# A nanobody against a DUF6699 domain

The starting design was a nanobody of 125 residues, modelled against one face of a DUF6699 domain-containing protein from Polyporales fungi. All the structures here were predicted, and each verdict on binding came from scoring their interfaces, with nothing measured at the bench.

Target sequence: MRTVSSSKEPLKWISRLEHPALPPRPELWATPPLIPRQLPPSALQLNPFLQHRPFGRPPVLFDMRLFTADILLGELPREEGDERPLRADFEEWGPDGSQPATWPGVPSLYISALADDAFPKFPWPILVIPHHPSLPVLVRHVFNALIANFEERVKEDEMEALSEERRGLVTRAYYTRLETRVGGRLPGDEDGVRRIDYLGDQVYFRGLEPAPDGDGFMMFVGSA

Starting nanobody: QVQLQESGGGLVQAGGSLRLSCAASGRTSSIFVYGWFRKAPGKEREFVAAIFTLRGTTYYADSVKGRFAFSRDNAKNTVYLQMNSLKPEDTAVYYCVAQVYPSARGNPFKHFDYWGQGTQVTVSS

A model of the two together, with the target as the first chain:
Amino acid sequence: MRTVSSSKEPLKWISRLEHPALPPRPELWATPPLIPRQLPPSALQLNPFLQHRPFGRPPVLFDMRLFTADILLGELPREEGDERPLRADFEEWGPDGSQPATWPGVPSLYISALADDAFPKFPWPILVIPHHPSLPVLVRHVFNALIANFEERVKEDEMEALSEERRGLVTRAYYTRLETRVGGRLPGDEDGVRRIDYLGDQVYFRGLEPAPDGDGFMMFVGSA
Amino acid sequence: QVQLQESGGGLVQAGGSLRLSCAASGRTSSIFVYGWFRKAPGKEREFVAAIFTLRGTTYYADSVKGRFAFSRDNAKNTVYLQMNSLKPEDTAVYYCVAQVYPSARGNPFKHFDYWGQGTQVTVSS
């Protein structure tokens, strides 16, 4: 039975995020584990917020053009009779974002590839590290690294190294974003090509899987 | 390759109007921005106007706002600059420009891949 201090609601929150296929995680939220050791992707279970689901709705609605504060949880359990799923904000510094990205926890997580990419390969692999070396990689570290990486400017030599086909995709995505976001103001120096334009219109995070070559994780992206 | 050919320049009295045309040929489906620049003797090239091809958004230099109107005829791969209420300081060679790929360095109006030969506009007092 819950105590009078149940207004903290950590147990209620934990039950919302528990998944039958994952080990229980109550200690992972309150205290960092022992210094994590690096393991290959095949030895890890991904957090449900990061697991690619080939079918169905993703566990988060995450437009990588925006901020972590704009991430929404996917479908939540419905109350009886509700025809619509409730949406809730992703709590970056709360129970959602403070979960380990993997079980067991690891000191770094490498995103080495973009799914369904053509040659040449995705040019900006992402090394996710925690904000403190004694912590495992957390879900918020992954999301923040994605946002930070895709916000970066594309350098001229990087643009020139793209295939003609990819460069056309990037260019169209850039002008679409520029015309939509800038509105009526004159474009300025802050309106350059950014790495997010590489994704075309597929700017929503759809999850991770172990990369086929065994080196890091492959990222899936999609439309809304 | 893209080729741009301007027409419609000439001599006009102050307060008059001219309509510049720019016909594009070649790989015109890859053009994302058309623009007009002008160069007066003793001055640097000056941005006049731009039109984005995806949604038709237009931009104007402050010196021409309200007097010049930029438009595009998609069927003819032609853009137009309607110049009204012309002043002697509008005297310049006007260049049609096109951008296929942006510079990654930022401001999309700093670099244009293709330039026409120019057409002279002279506004007499």

Residues are numbered sequentially along each chain, without an antibody numbering scheme.

The nanobody lay across a target helix and the loops beside it. From CDR1, F32 and V33 rested against the target's Y175, while R27 formed a salt bridge with E164. CDR2 gathered around the target's E179 and extended Y59 to the loop from G184 to P187. CDR3 ran along the helix and reached the target's E156 and D189. Each trial made a mutation in the current lead and was judged against that lead.

## CDR3, from the helix to the flanking loops

We began with Q99M in CDR3, where the nanobody's glutamine made a hydrogen bond to the target's Y175. The calculation strongly disfavored it, and the starting design remained the lead. No reliable pose emerged, so there were no new contacts to inspect. Methionine is about as long as glutamine but lacks its amide, which suggests that the hydrogen bond mattered.

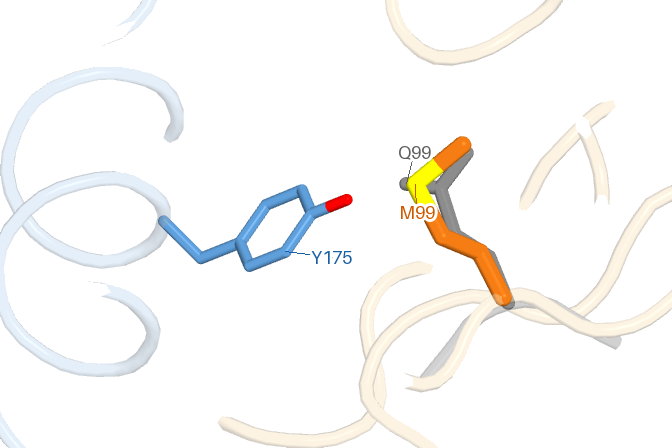
Q99M is shown beside the target's Y175, with the old side chain gray, the new one orange and target residues blue, as in all the close-ups. Throughout, dashed lines are the polar contacts of just the one model drawn; a bond that most other predictions lack is treated as absent in the text.

Next door, V100R replaced a valine that only grazed the target's T171. Predicted binding was essentially unchanged, and the mutation was left behind. The arginine did form a salt bridge with the target's E164. An exposed ion pair may gain little over contact with water, and this glutamate already had a partner in the nanobody's R27.

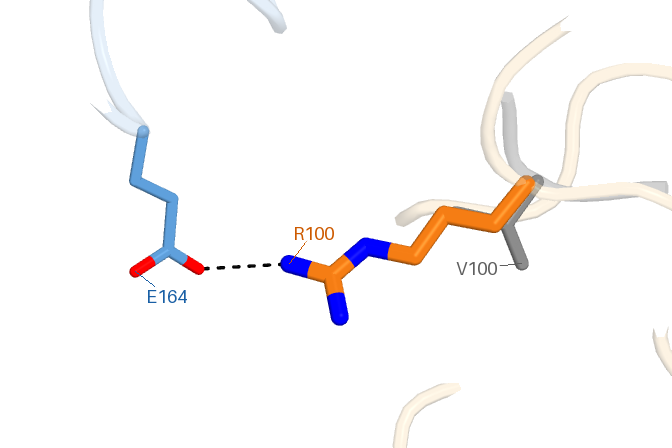
V100R is shown with the target's E164.

Farther along CDR3, N107H changed an asparagine that lay against the target's G188 and D189. The calculation had no real preference, so the lead stayed as it was. Histidine only brushed D189, while the nanobody's A104 picked up a backbone hydrogen bond to the target's R153. The loss and the gain may have offset each other.

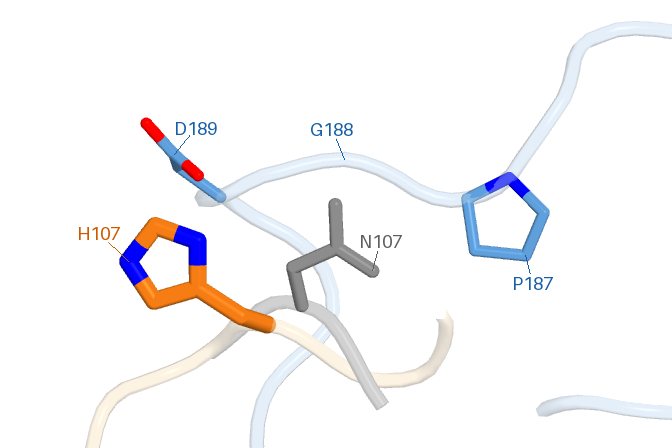
N107H is shown with the target's P187, G188 and D189.

Then came S103H, at a serine that hydrogen-bonded to the target's E156. This variant was predicted to bind more tightly and became the current lead. Yet the histidine made only a glancing contact with the target's V193, so its contacts in this model did not explain the gain.

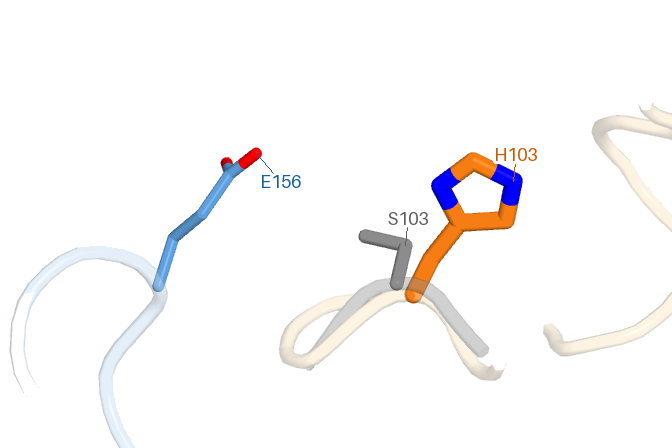
S103H is shown with the target's E156.

With H103 in place, N107S revisited the asparagine beside the target's G188 and D189. Predicted binding held about level, and serine was not adopted. It kept the contact with G188 and made a backbone hydrogen bond to D189, while the nanobody's Y59 gained a hydrogen bond to the backbone of the target's G183. This position seemed able to accept different polar side chains.

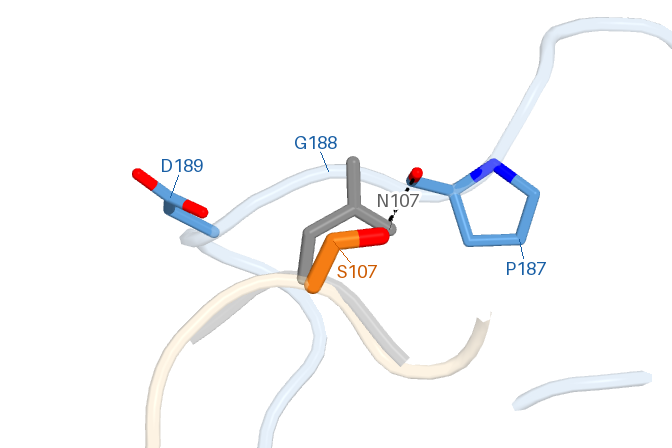
N107S is shown with the target's P187, G188 and D189.

## CDR1 and CDR2 around the target's Y175

In CDR1, F32I changed a phenylalanine that lay across the target's T171, R172 and Y175. The mutation was predicted to diminish binding sharply and was dropped. The complex could not be modelled with confidence. Isoleucine is hydrophobic too, so the likely loss was the broad, flat ring, which could span neighboring turns of the helix.

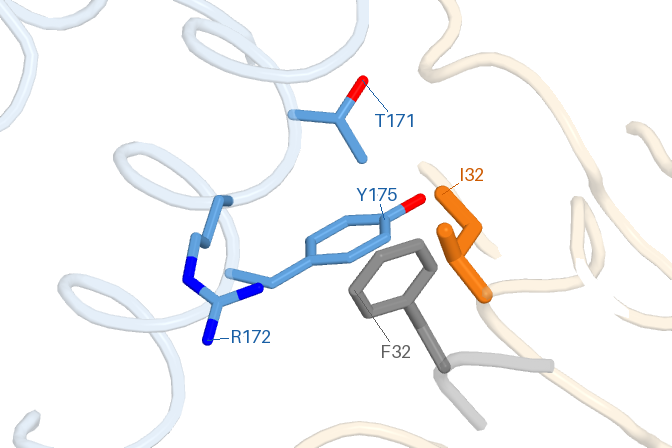
F32I is shown with the target's T171, R172 and Y175.

F52I made the same exchange in CDR2, where the ring sat against the target's Y175, L178 and E179. The calculation favored it, and the current lead now carried both H103 and I52. Isoleucine kept the same partners. In CDR3, P108 gained contact with the target's Y174 and lost D191, N107 left D189, and Q99 lost some packing against Y175. Perhaps the smaller side chain let the loops settle more comfortably. The same substitution had thus gone opposite ways at two positions touching the same tyrosine.

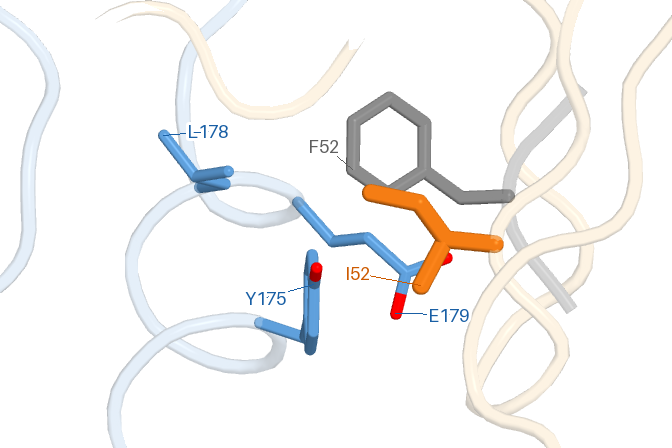
F52I is shown with the target's Y175, L178 and E179.

Nearby, L54S replaced a leucine that in this lead nestled against the target's R172, Y175 and T176. The variant was predicted to bind far more weakly and was set aside. It gave no dependable pose. Serine is short and polar, and probably could not cover the tyrosine ring and the nonpolar parts of its neighbors as leucine had.

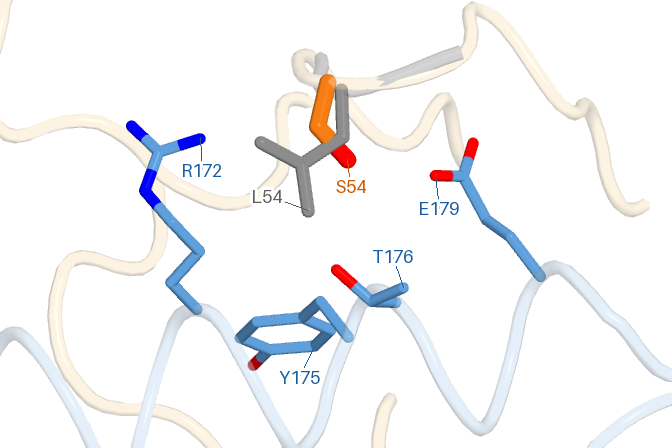
L54S is overlaid on the earlier design's pose, with the target's R172, Y175, T176 and E179.

## The helix near the target's T171

Back in CDR3, Y101D changed a tyrosine that leaned on the target's R167 and T171. Predicted binding fell steeply, and the lead kept its tyrosine. No convincing pose was found. An aspartate might in principle pair with R167, but the result suggested that the ring's packing was worth more than that opportunity.

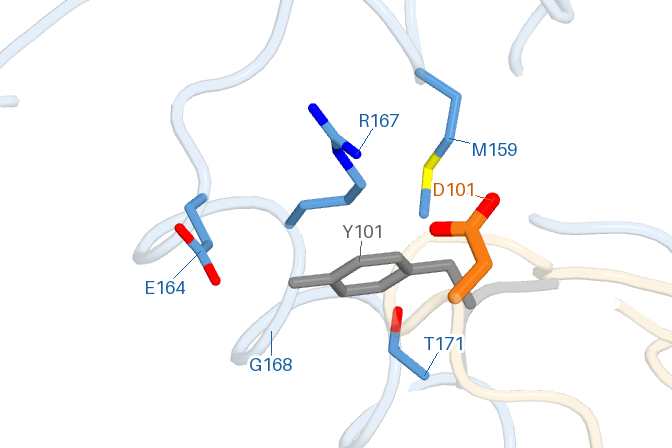
Y101D is overlaid on the earlier design's pose, with the target's M159, E164, R167, G168 and T171.

F32D brought aspartate to CDR1, in place of the ring over the target's T171, R172 and Y175. This was heavily disfavored by the calculation and was not kept. Again the model offered no trustworthy placement. Neither a branched hydrocarbon nor a negative charge near R172 had substituted for phenylalanine, which pointed to the ring's size and shape.

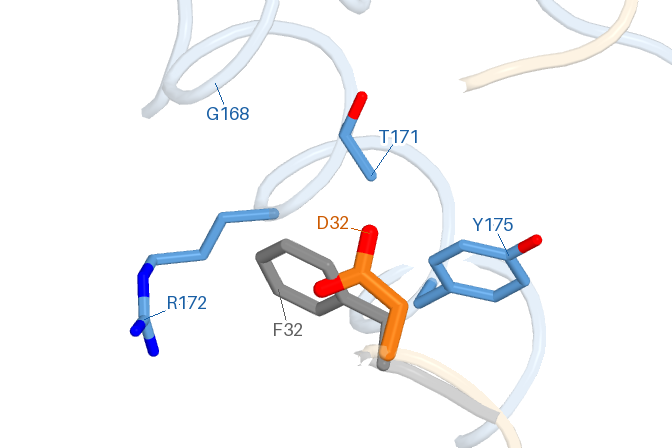
F32D is overlaid on the earlier design's pose, with the target's G168, T171, R172 and Y175.

Y101I put a nonpolar side chain where the nanobody's tyrosine met the target's R167 and T171. Much weaker binding was predicted, so the lead was unchanged. The pose was too uncertain to read. Taken with Y101D, this suggested a need for tyrosine's reach and flat face, although neither trial separated the ring from its hydroxyl.

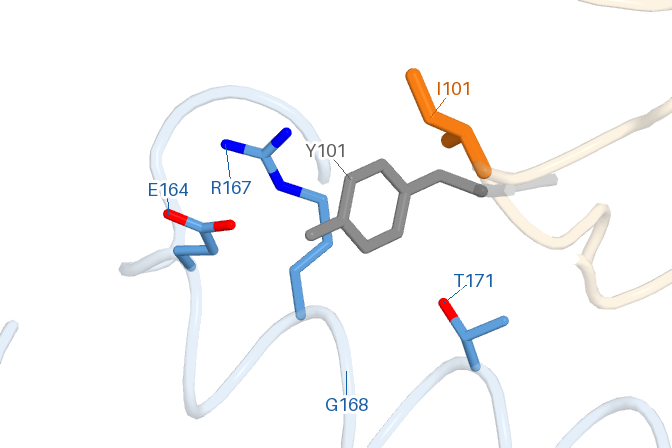
Y101I is overlaid on the earlier design's pose, with the target's E164, R167, G168 and T171.

## CDR3 between the target's Y174 and its loops

G106T added a side chain to a nanobody glycine that lightly touched the target's R153, Y174, G188, D189, D191 and G192. It made little difference to predicted binding and was not carried forward. Threonine skimmed Y174, D189 and G192. The nanobody's A104 and R105 gained contacts with the target's V154 and K155 respectively, while L54 lost T176. There seemed to be room here, but little to gain from filling it this way.

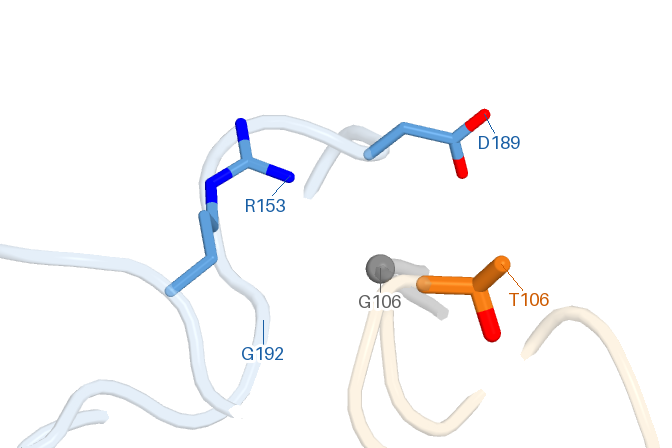
G106T is shown with the target's R153, D189 and G192.

N107L changed an asparagine that, in the current lead, hydrogen-bonded to the backbone of the target's P187 and lay against G188, with a further hydrogen bond to it through the two backbones. The calculation disfavored leucine by a wide margin, and asparagine stayed. Leucine still touched G188, but the hydrogen bonds disappeared and the pose shifted. The nanobody's F47 lost the target's L186, I52 lost L178, and T57 lost its backbone hydrogen bond to E179. Since histidine and serine had been tolerated, albeit in earlier leads, polarity was probably what this position needed.

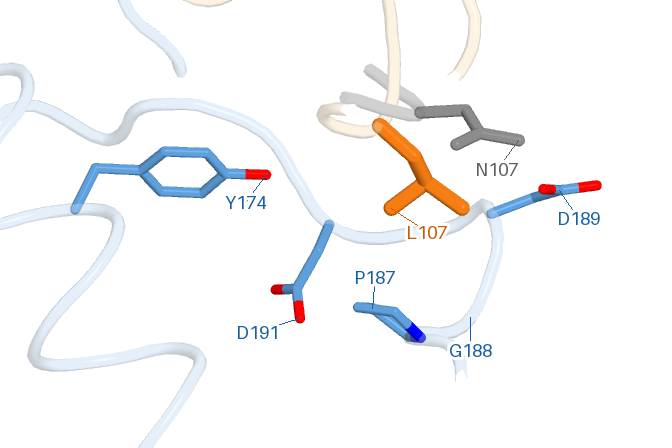
N107L is shown with the target's Y174, P187, G188, D189 and D191.

P102L replaced a CDR3 proline tucked among the target's M159, T171, Y174, Y175 and V193. A large loss of binding was predicted, and the mutation was discarded. The variant had no credible pose. Leucine may have crowded this hollow, and it would also have removed proline's restraint on the loop.

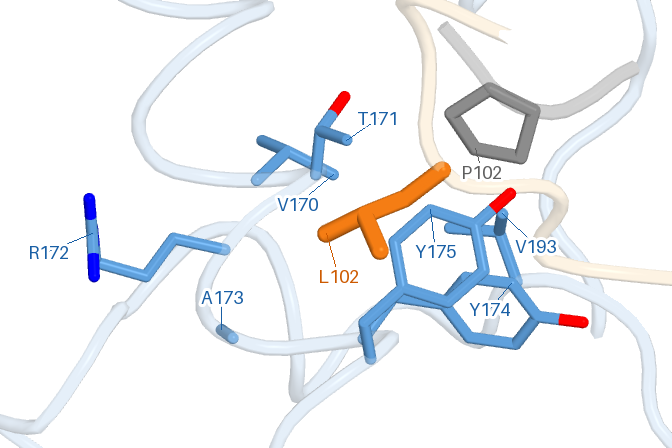
P102L is overlaid on the earlier design's pose, with the target's V170 through Y175 and V193.

## The whole interface

The best design carried S103H and F52I, and was predicted to bind far more tightly than the start, with moderate confidence in the modelled interface. In this model H103 did hydrogen-bond to the target's E156, a contact missing when it was introduced.

Final nanobody: QVQLQESGGGLVQAGGSLRLSCAASGRTSSIFVYGWFRKAPGKEREFVAAIITLRGTTYYADSVKGRFAFSRDNAKNTVYLQMNSLKPEDTAVYYCVAQVYPHARGNPFKHFDYWGQGTQVTVSS

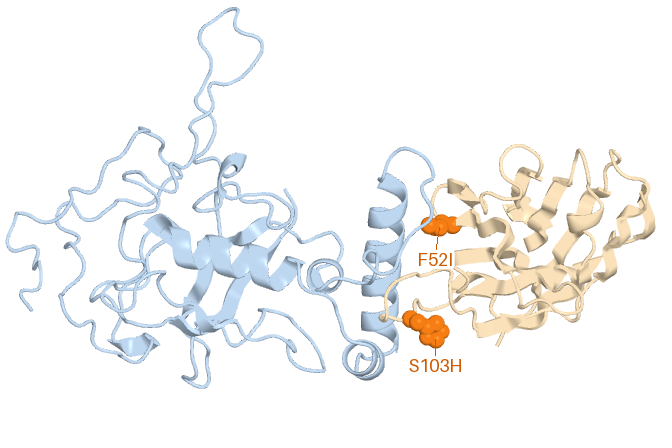
The final complex is shown with the target pale blue, the nanobody pale orange and the side chains that differ from the start as orange spheres.

So what did this target want? The predictions favored close coverage of its helix around T171 and Y175. On the nanobody, that meant aromatic rings at 32 and 101, leucine at 54, a compact proline at 102 and a hydrogen-bonding glutamine at 99. Isoleucine was preferred to phenylalanine at 52, histidine to serine at 103, and polar side chains to leucine at 107. CDR2's hydrogen bonds to the target's E179, and the packing of Y59, P108 and F109 along the target's L186–P187 stretch, were present in both the starting and final models but were not tested directly.

The predictions argued against trading the rings at 32 and 101 for smaller or acidic side chains, shrinking 54 to serine, enlarging 102, or making 99 or 107 nonpolar. An extra salt bridge from position 100 brought no predicted benefit.